The target was the protein kinase domain-containing protein of Rodentolepis nana.

Target sequence: MKTPVRWSSPEALGNEGMVNSKSDVWQFGILSYEVFTHGATPYEHYKDKDDAGRAIQRGETLERPSLCPEEYYALMTDCWQLSQDSRPTFREVKRKLEELIESVDERFVPDWANYF

Starting minibinder sequence: MSIFKRFIRRFKRKVKEEFEDFKKNGSPRDDIRRLNAELDAKMAKKKERLEELKKKAEESNSPEEVKEIDRLLYYLNPLHVIMKIFFYFLFRYS

The predicted pose of the binder on its target:
């Protein structure tokens, strides 16, 4: 079953012979976008899916959702590198996700902690 | 929100279809259950800690820190969903 255009990596749209696990890393990034936007359609300002596909192939990426922290958005943009080799592996994605989760309650420094 | 619930339902159906196919060829089901249980426990612990920190921030009249903690509490939910989605990809490449 083929992935719909709006969720597809550039190579999935133009050169299926280059599709590999990094193509799924791209799709993981798009699914993250859906989570942070509560199910918004990727590239929805392009009514025509072929226009969305051309935008993907020329390197247009999705804007950061307002509720998506910048550190998570950085992972999403890493997943959307045009070059497959520049995208993280799933092992690297796992490590980053674990880091993001572990740091959630450690990133906060209350005012009373700054008393010193 | 119905859009977020539709996304979760679609994801659950996709995982079920992949899981059913996997049951014919092998069975890491216990690994999925363990990973989900560990994740659920971790997220609950982080929520509890953030709620404790929020209470302390409220007691010290620190409205900017209360706001930041509320942002982090909201952030935990998408992270939780995203990790469950990630477990789906993990089975494709394990």
């Amino acid at each position: 079953m083929k992935t719909p255009v709006r969720w597809s990596s550039p190579e999935a749209l133009g050169n299926e012979g280059m599709v590999n696990s990094k193509s799924d890393v791209w799709q993981f990034g798009i699914l993250s976008y859906e989570v942070f936007t509560h199910g918004a359609t990727p590239y929805e300002h392009y009514k025509d899916k072929d226009d969305a596909g051309r935008a993907i192939q020329r390197g247009e990426t999705l804007e950061r959702p307002s509720l998506c922290p910048e550190e998570y958005y950085a992972l999403m943009t890493d997943c959307w590198q045009l070059s497959q080799d520049s995208r993280p592996t799933f092992r690297e994605v796992k490590r980053k996700l674990e880091e993001l989760i572990e740091s959630v309650d450690e990133r906060f420094v209350p005012d009373w902690a700054n008393y010193f | 929100m119905s859009i977020f619930k539709r996304f979760i339902r679609r994801f659950k159906r996709k995982v079920k279809e992949e899981f059913e196919d996997f049951k014919k060829n092998g069975s890491p089901r216990d690994d999925i259950r363990r990973l989900n249980a560990e994740l659920d426990a971790k997220m609950a612990k982080k929520k509890e800690r953030l709620e404790e920190l929020k209470k302390k921030a409220e007691e010290s009249n620190s409205p900017e820190e209360v706001k930041e903690i509320d942002r982090l509490l909201y952030y935990l939910n998408p992270l939780h969903v995203i990790m469950k989605i990630f477990f789906y990809f993990l089975f494709r490449y394990s």

All structures and effects on binding described here were computed, and none was measured in an experiment.

The first step introduced F11→H and L53→I into the binder, and the variant ranked better than the starting design. In a loop where F11 had made no lasting contact, histidine lay against target Q27 and hydrogen-bonded to it, while I53 in helix 3 met target F108 as leucine had. The new polar contact may explain the gain, although the mutations were not tested separately. Both were kept, and this design became the reference.

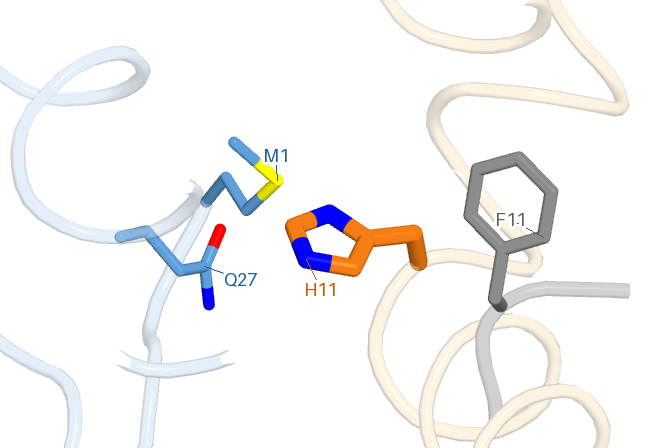
F11→H near target M1 and Q27, with the old binder laid onto the new pose, the old side chain in gray, the new in orange and target residues in blue. Throughout, dashed lines are the polar contacts of just the one model drawn; only those that persist from model to model count as bonds in the text.

With K14→A, K46→M and Y75→E, the design ranked far worse than the reference. The mutations removed the charges that had paired K14 with target D24 and K46 with target E102 and D105, and put a carboxylate where Y75 had touched target P69. The variant could not be placed reliably on the target, so the cause remained uncertain.

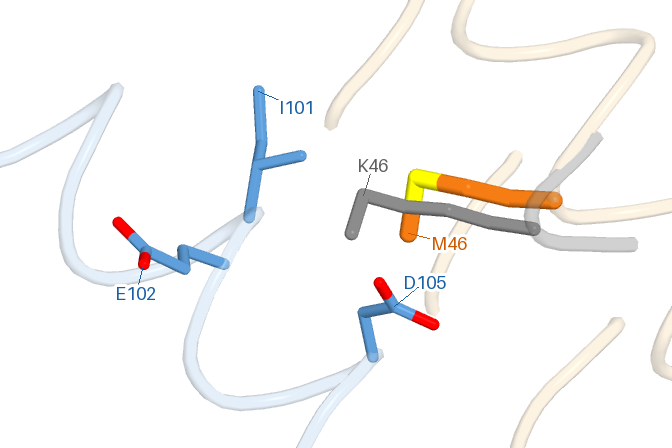
K46→M beside target I101, E102 and D105.

The combination of R10→K, L79→P and I82→V was predicted to bind far more weakly. In helix 4, L79 had contacted target Y72 and I101, and I82 had sat among target F28, S32, V35, F36 and Y72. No dependable binding geometry emerged. Proline lacks the backbone hydrogen-bond donor that a helix needs and may have disrupted this central segment.

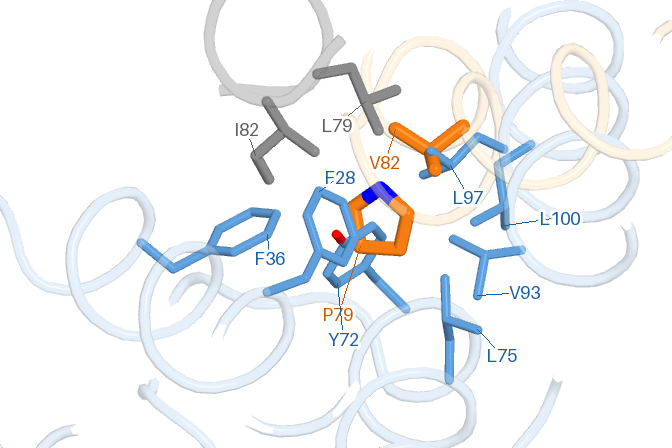
I82→V and L79→P laid onto the earlier pose, near target F28, F36, Y72 and L100.

The next step combined R10→G, I82→M and F86→M, and the design was predicted to bind more tightly. Glycine gave up a salt bridge to target E34. M82 retained target F28, S32 and V35 and exchanged F36 and Y72 for L31, while M86 retained target F28, K94 and L97 but left F90 and V93. Nearby, binder Y75, P78 and L79 gained contacts with target Y72, V35 and L100, respectively, so the flexible methionines may have let helix 4 settle more comfortably. All three mutations were carried into the new reference.

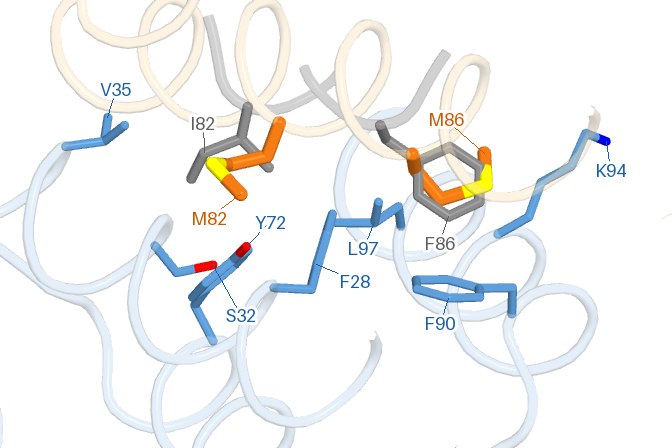
I82→M and F86→M among target F28, S32, V35, K94 and L97.

Introducing E18→R, E38→D and L72→G left the ranking about the same, and the reference was retained. R18 formed a new salt bridge to target E34, position 38 stayed out of contact, and glycine lost most of the packing of L72 against target V104 and F108. The gain and the loss may have offset each other.

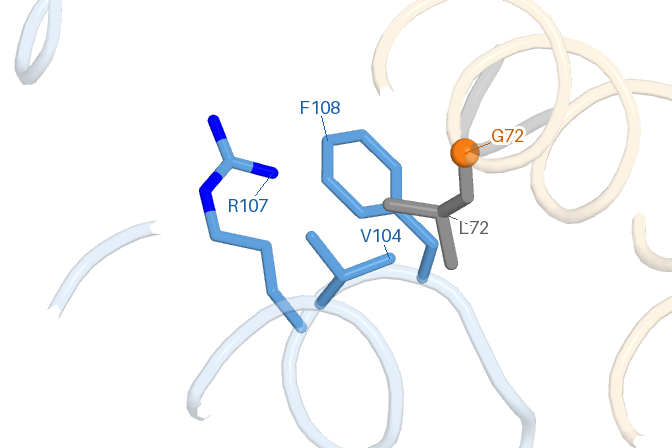
L72→G opposite target V104, R107 and F108.

A variant carrying Y75→W, P78→L and M86→F ranked worse. Tryptophan kept the partners of tyrosine and added target L100, but L78 lost target V35, and F86 traded target L97 for F90. Three bulkier side chains on one helix may have fitted the hydrophobic surface less well, even though one of them reached further.

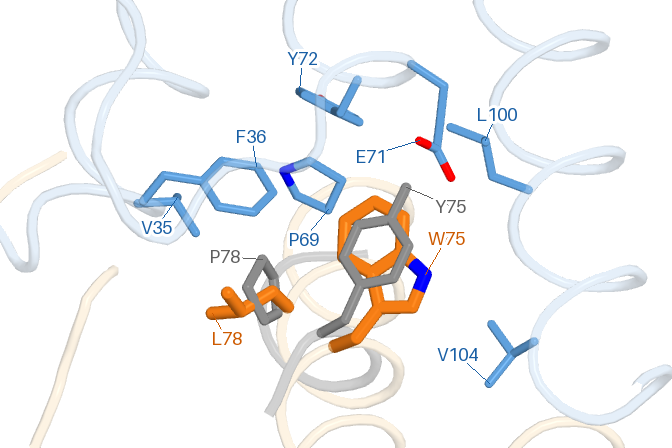
Y75→W and P78→L with target V35, F36, P69, Y72, L100 and V104.

Predicted binding became much weaker after H11→V, M83→K and R92→H. M83 had rested on target L97, E98 and I101, whereas lysine only grazed the two aliphatic residues, which offer little to a charged amine. H92 lost the salt bridge to target D24, although binder K14 gained one. Since H11 had by then been only marginally in contact with target Q27, the helix 4 mutations were the likelier causes.

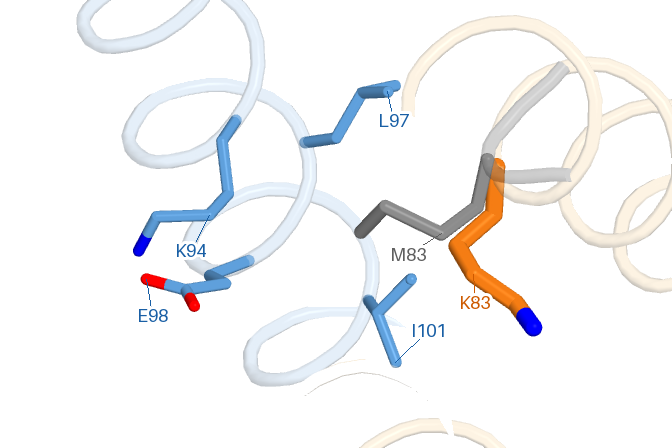
M83→K facing target K94, L97, E98 and I101.

The step comprising I3→F, M82→W and Y93→N ranked far worse. Y93 had lain against target S21, D24 and F90 and hydrogen-bonded to the aspartate, but the short asparagine kept only a faint contact with target F90. F3 lost the close fit of isoleucine against target E34 and V35, and W82 exchanged target S32 for Y72. Weakened outer contacts and a bulky indole in the center could all have contributed.

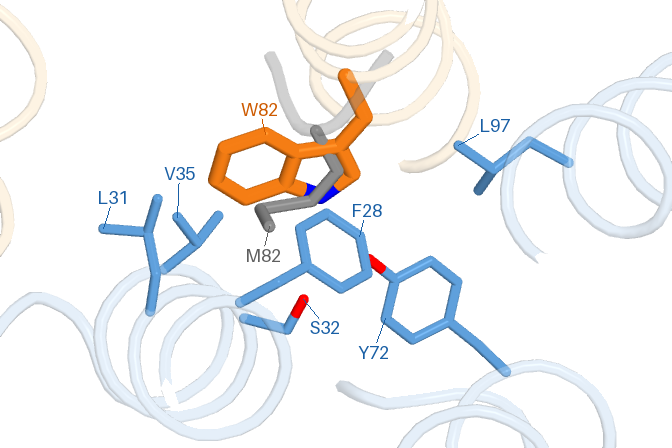
M82→W among target F28, L31, S32, V35 and Y72.

K46→Q and F89→I together made no appreciable difference to predicted binding and were not kept. Glutamine replaced the salt bridges to target E102 and D105 with hydrogen bonds to target D105 and the backbone of I101, which may have compensated. I89 lost target D24 but preserved hydrophobic contact with target F28 and F90.

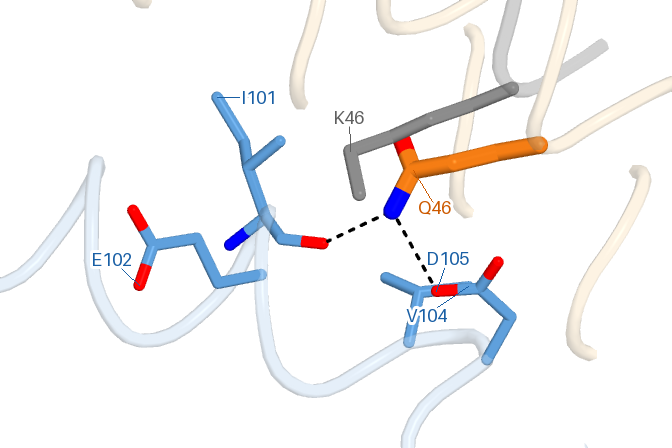
K46→Q alongside target I101, E102, V104 and D105.

When L72→F, I85→L and R92→S were applied, the design ranked worse. F72 added target R107 to the contacts of leucine, but L85 scarcely reached target F28, and serine abandoned the salt bridge to target D24. These losses presumably outweighed the extra packing.

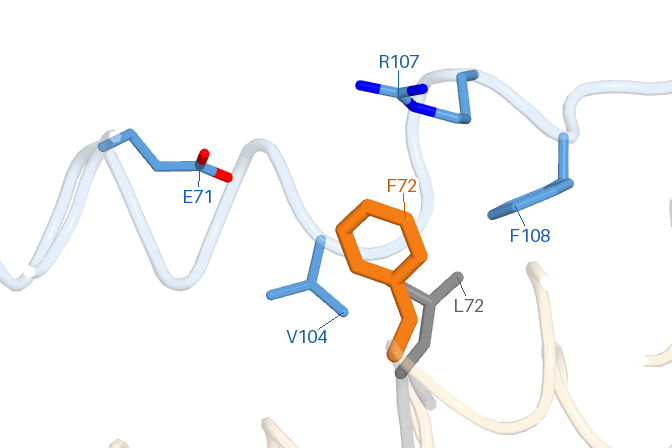
L72→F next to target V104, R107 and F108.

The variant with G10→W, L76→F and M86→F was predicted to bind far more weakly. W10 gained target Q27, F76 stayed on target V104, and F86 regained target F90 and V93, so their own contacts did not explain the result. Binder L72 did lose target V104, a possible sign that the added bulk disturbed neighboring packing.

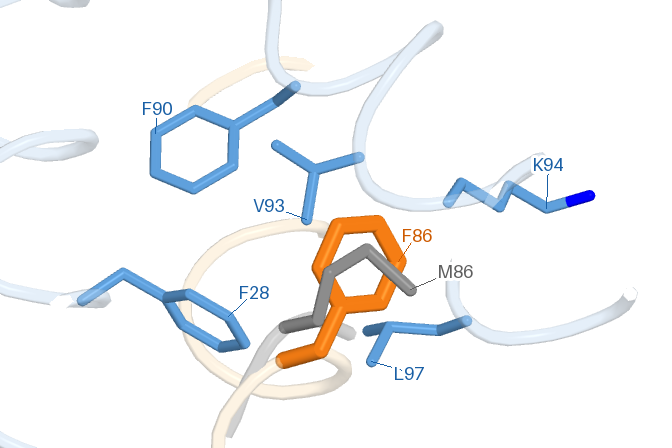
M86→F among target F28, F90, V93, K94 and L97.

Next came M43→A, L72→Q and R92→K, which ranked far worse. Alanine no longer reached target I101, and the polar Q72 left target F108 and only brushed V104. Because lysine preserved the salt bridge to target D24, the loss of hydrophobic packing from helices 3 and 4 was the more plausible explanation.

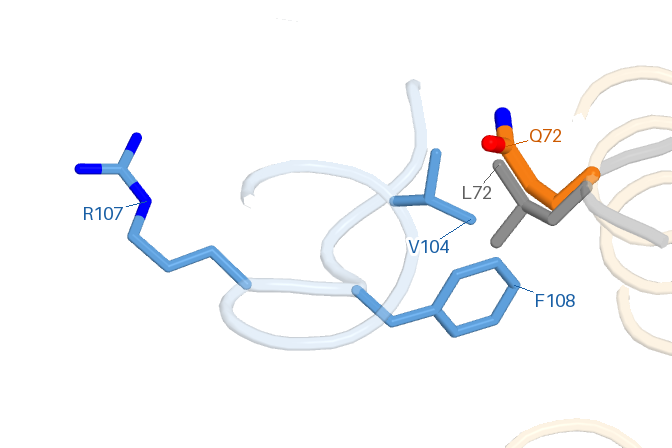
L72→Q near target V104, R107 and F108.

The ranking was essentially unchanged by R49→M and F89→Y, and neither was adopted. M49 kept target V109 and added D105, while Y89 met target D24, F28 and F90 just as phenylalanine had. Neither the charge at position 49 nor a hydroxyl at position 89 appeared to matter much.

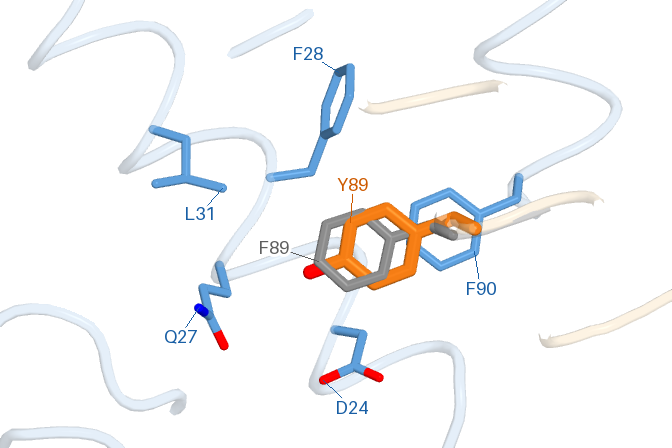
F89→Y beside target D24, F28 and F90.

Pairing K46→Q with M86→F gave far weaker predicted binding. Q46 contacted only target I101, having lost both salt bridges without forming the hydrogen bond to target D105 seen earlier. F86 again added target F90 and V93. K46→Q had been tolerated alongside F89→I, whereas every variant that restored F86 had fallen behind. This suggested that methionine suited the site better than a rigid ring, although M86→F was never tested alone.

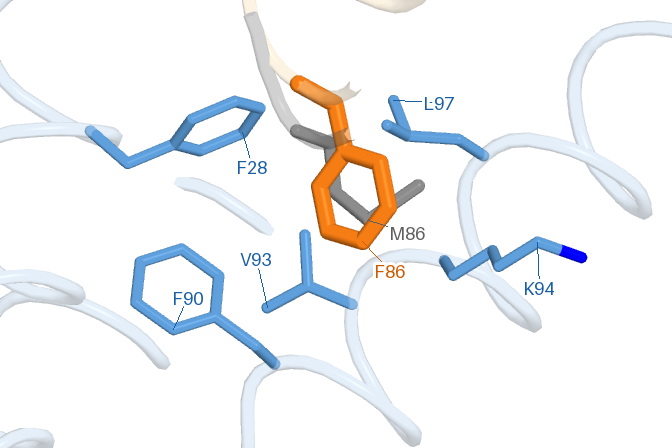
M86→F with target F28, F90, V93, K94 and L97 around it.

After Y75→K and M83→I, the design ranked far worse. Y75 had nestled among target F36, P69, Y72 and V104. Lysine kept target P69, formed a salt bridge to E71 and made a backbone hydrogen bond to Y72, while I83 lost target E98. The binder also shifted, and its K46 lost both salt bridges. The new polar contacts apparently could not replace the aromatic packing.

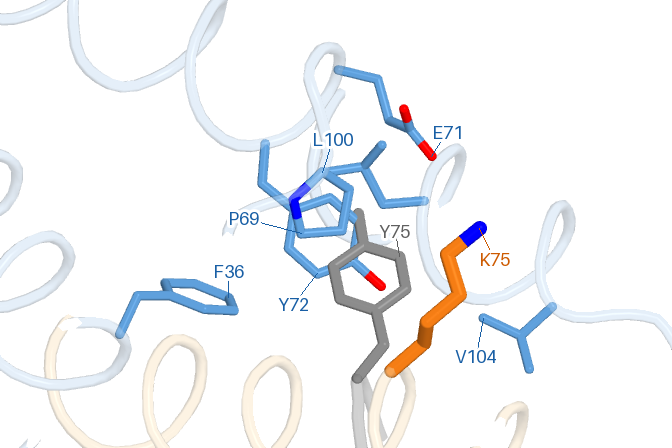
Y75→K among target F36, P69, E71, Y72 and V104.

A design bearing F7→L, R49→K and M82→V was predicted to bind more weakly. L7 moved from target L31 to E34 and V35, K49 formed a salt bridge to target D105, and V82 exchanged target L31 for Y72. Both hydrophobic replacements thus withdrew from target L31, which may have mattered even though binder F89 picked up that contact.

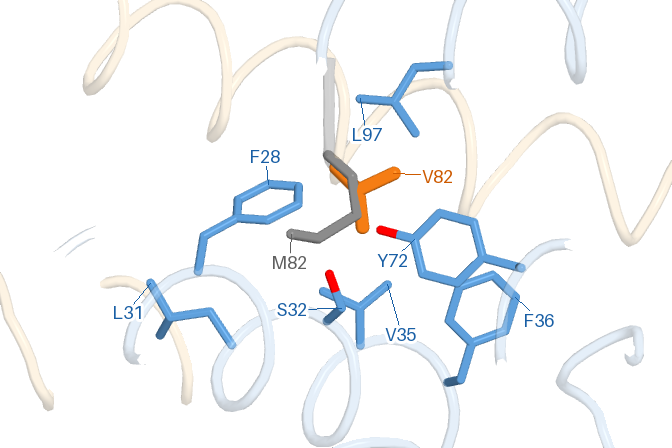
M82→V facing target F28, L31, S32, V35 and Y72.

The mutations L72→V and F89→M produced a design that ranked worse. V72 still touched target V104 and F108, and M89 kept target F28 and F90 while losing D24, as the tolerated I89 had done. These contacts offered no clear explanation, although elsewhere binder Y74 and Y75 lost packing against target H38 and F36, respectively.

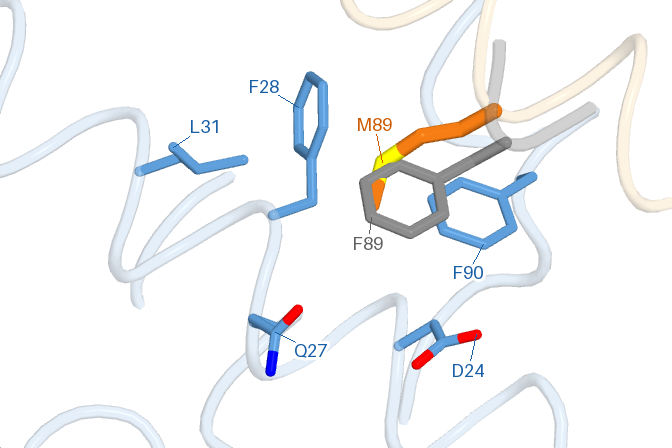
F89→M near target D24, F28 and F90.

With L50→A and F87→L, binding was predicted to be far weaker. Alanine kept target F108 but lost D105, and position 87 hardly touched target K94 with either side chain. Binder E68 also lost its salt bridge to target R107. Shortening L50 may have loosened this end of the interface, but the direct contacts only partly explained so large a drop.

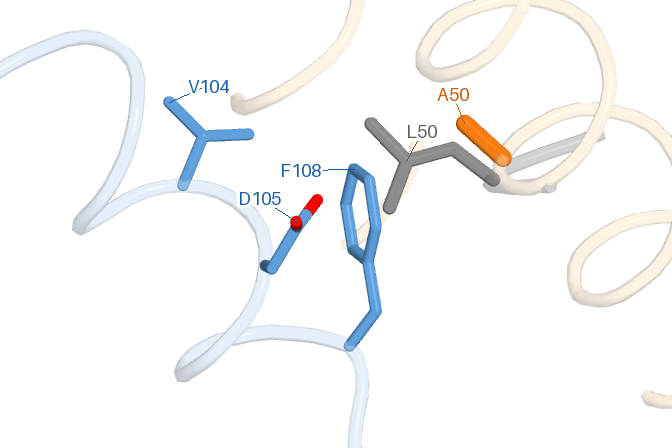
L50→A opposite target V104, D105 and F108.

The best design overall was the reference established in the fourth step. It carried R10→G, F11→H, L53→I, I82→M and F86→M, had a confidently predicted interface, and ranked far better than the starting design.

Final sequence: MSIFKRFIRGHKRKVKEEFEDFKKNGSPRDDIRRLNAELDAKMAKKKERLEEIKKKAEESNSPEEVKEIDRLLYYLNPLHVMMKIMFYFLFRYS

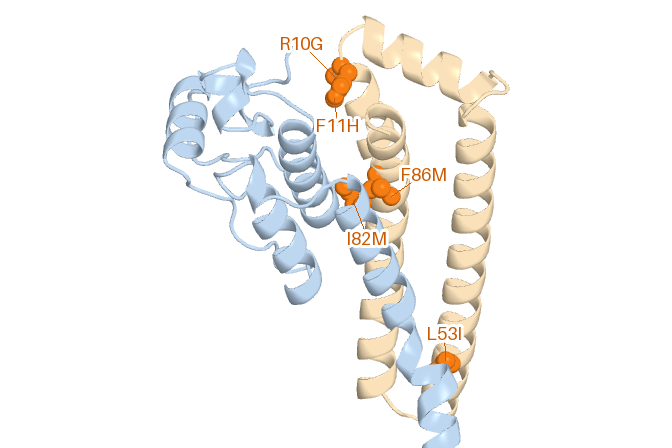
The whole final complex, with the target in pale blue, the binder in pale orange and the side chains that differ from the start as orange spheres.

Taken together, the predictions favored a binder that laid the hydrophobic face of helix 4 across target F28, V35, F36, Y72, L97 and I101. Because mutations always came in groups, the preferences at individual positions remained inferences. In the binder's central stretch, they pointed to tyrosine at 75, leucine at 79 and flexible methionines at 82, 83 and 86. Position 89 was more permissive, accepting phenylalanine, tyrosine or isoleucine. At one end, the favored design paired binder R92 and Y93 with target D24. At the other, nonpolar side chains at binder positions 43, 50, 53 and 72 covered target I101, V104 and F108, while position 46 supplied a positive charge or a hydrogen-bond donor to target D105.

The predictions generally disfavored designs with a charge at binder position 75 or 83, proline at 79, an aromatic ring at 82 or 86, or short side chains at 43, 50, 92 or 93. Larger residues that touched more of the target did not reliably rank better, which suggested that an adaptable hydrophobic fit mattered more than bulk.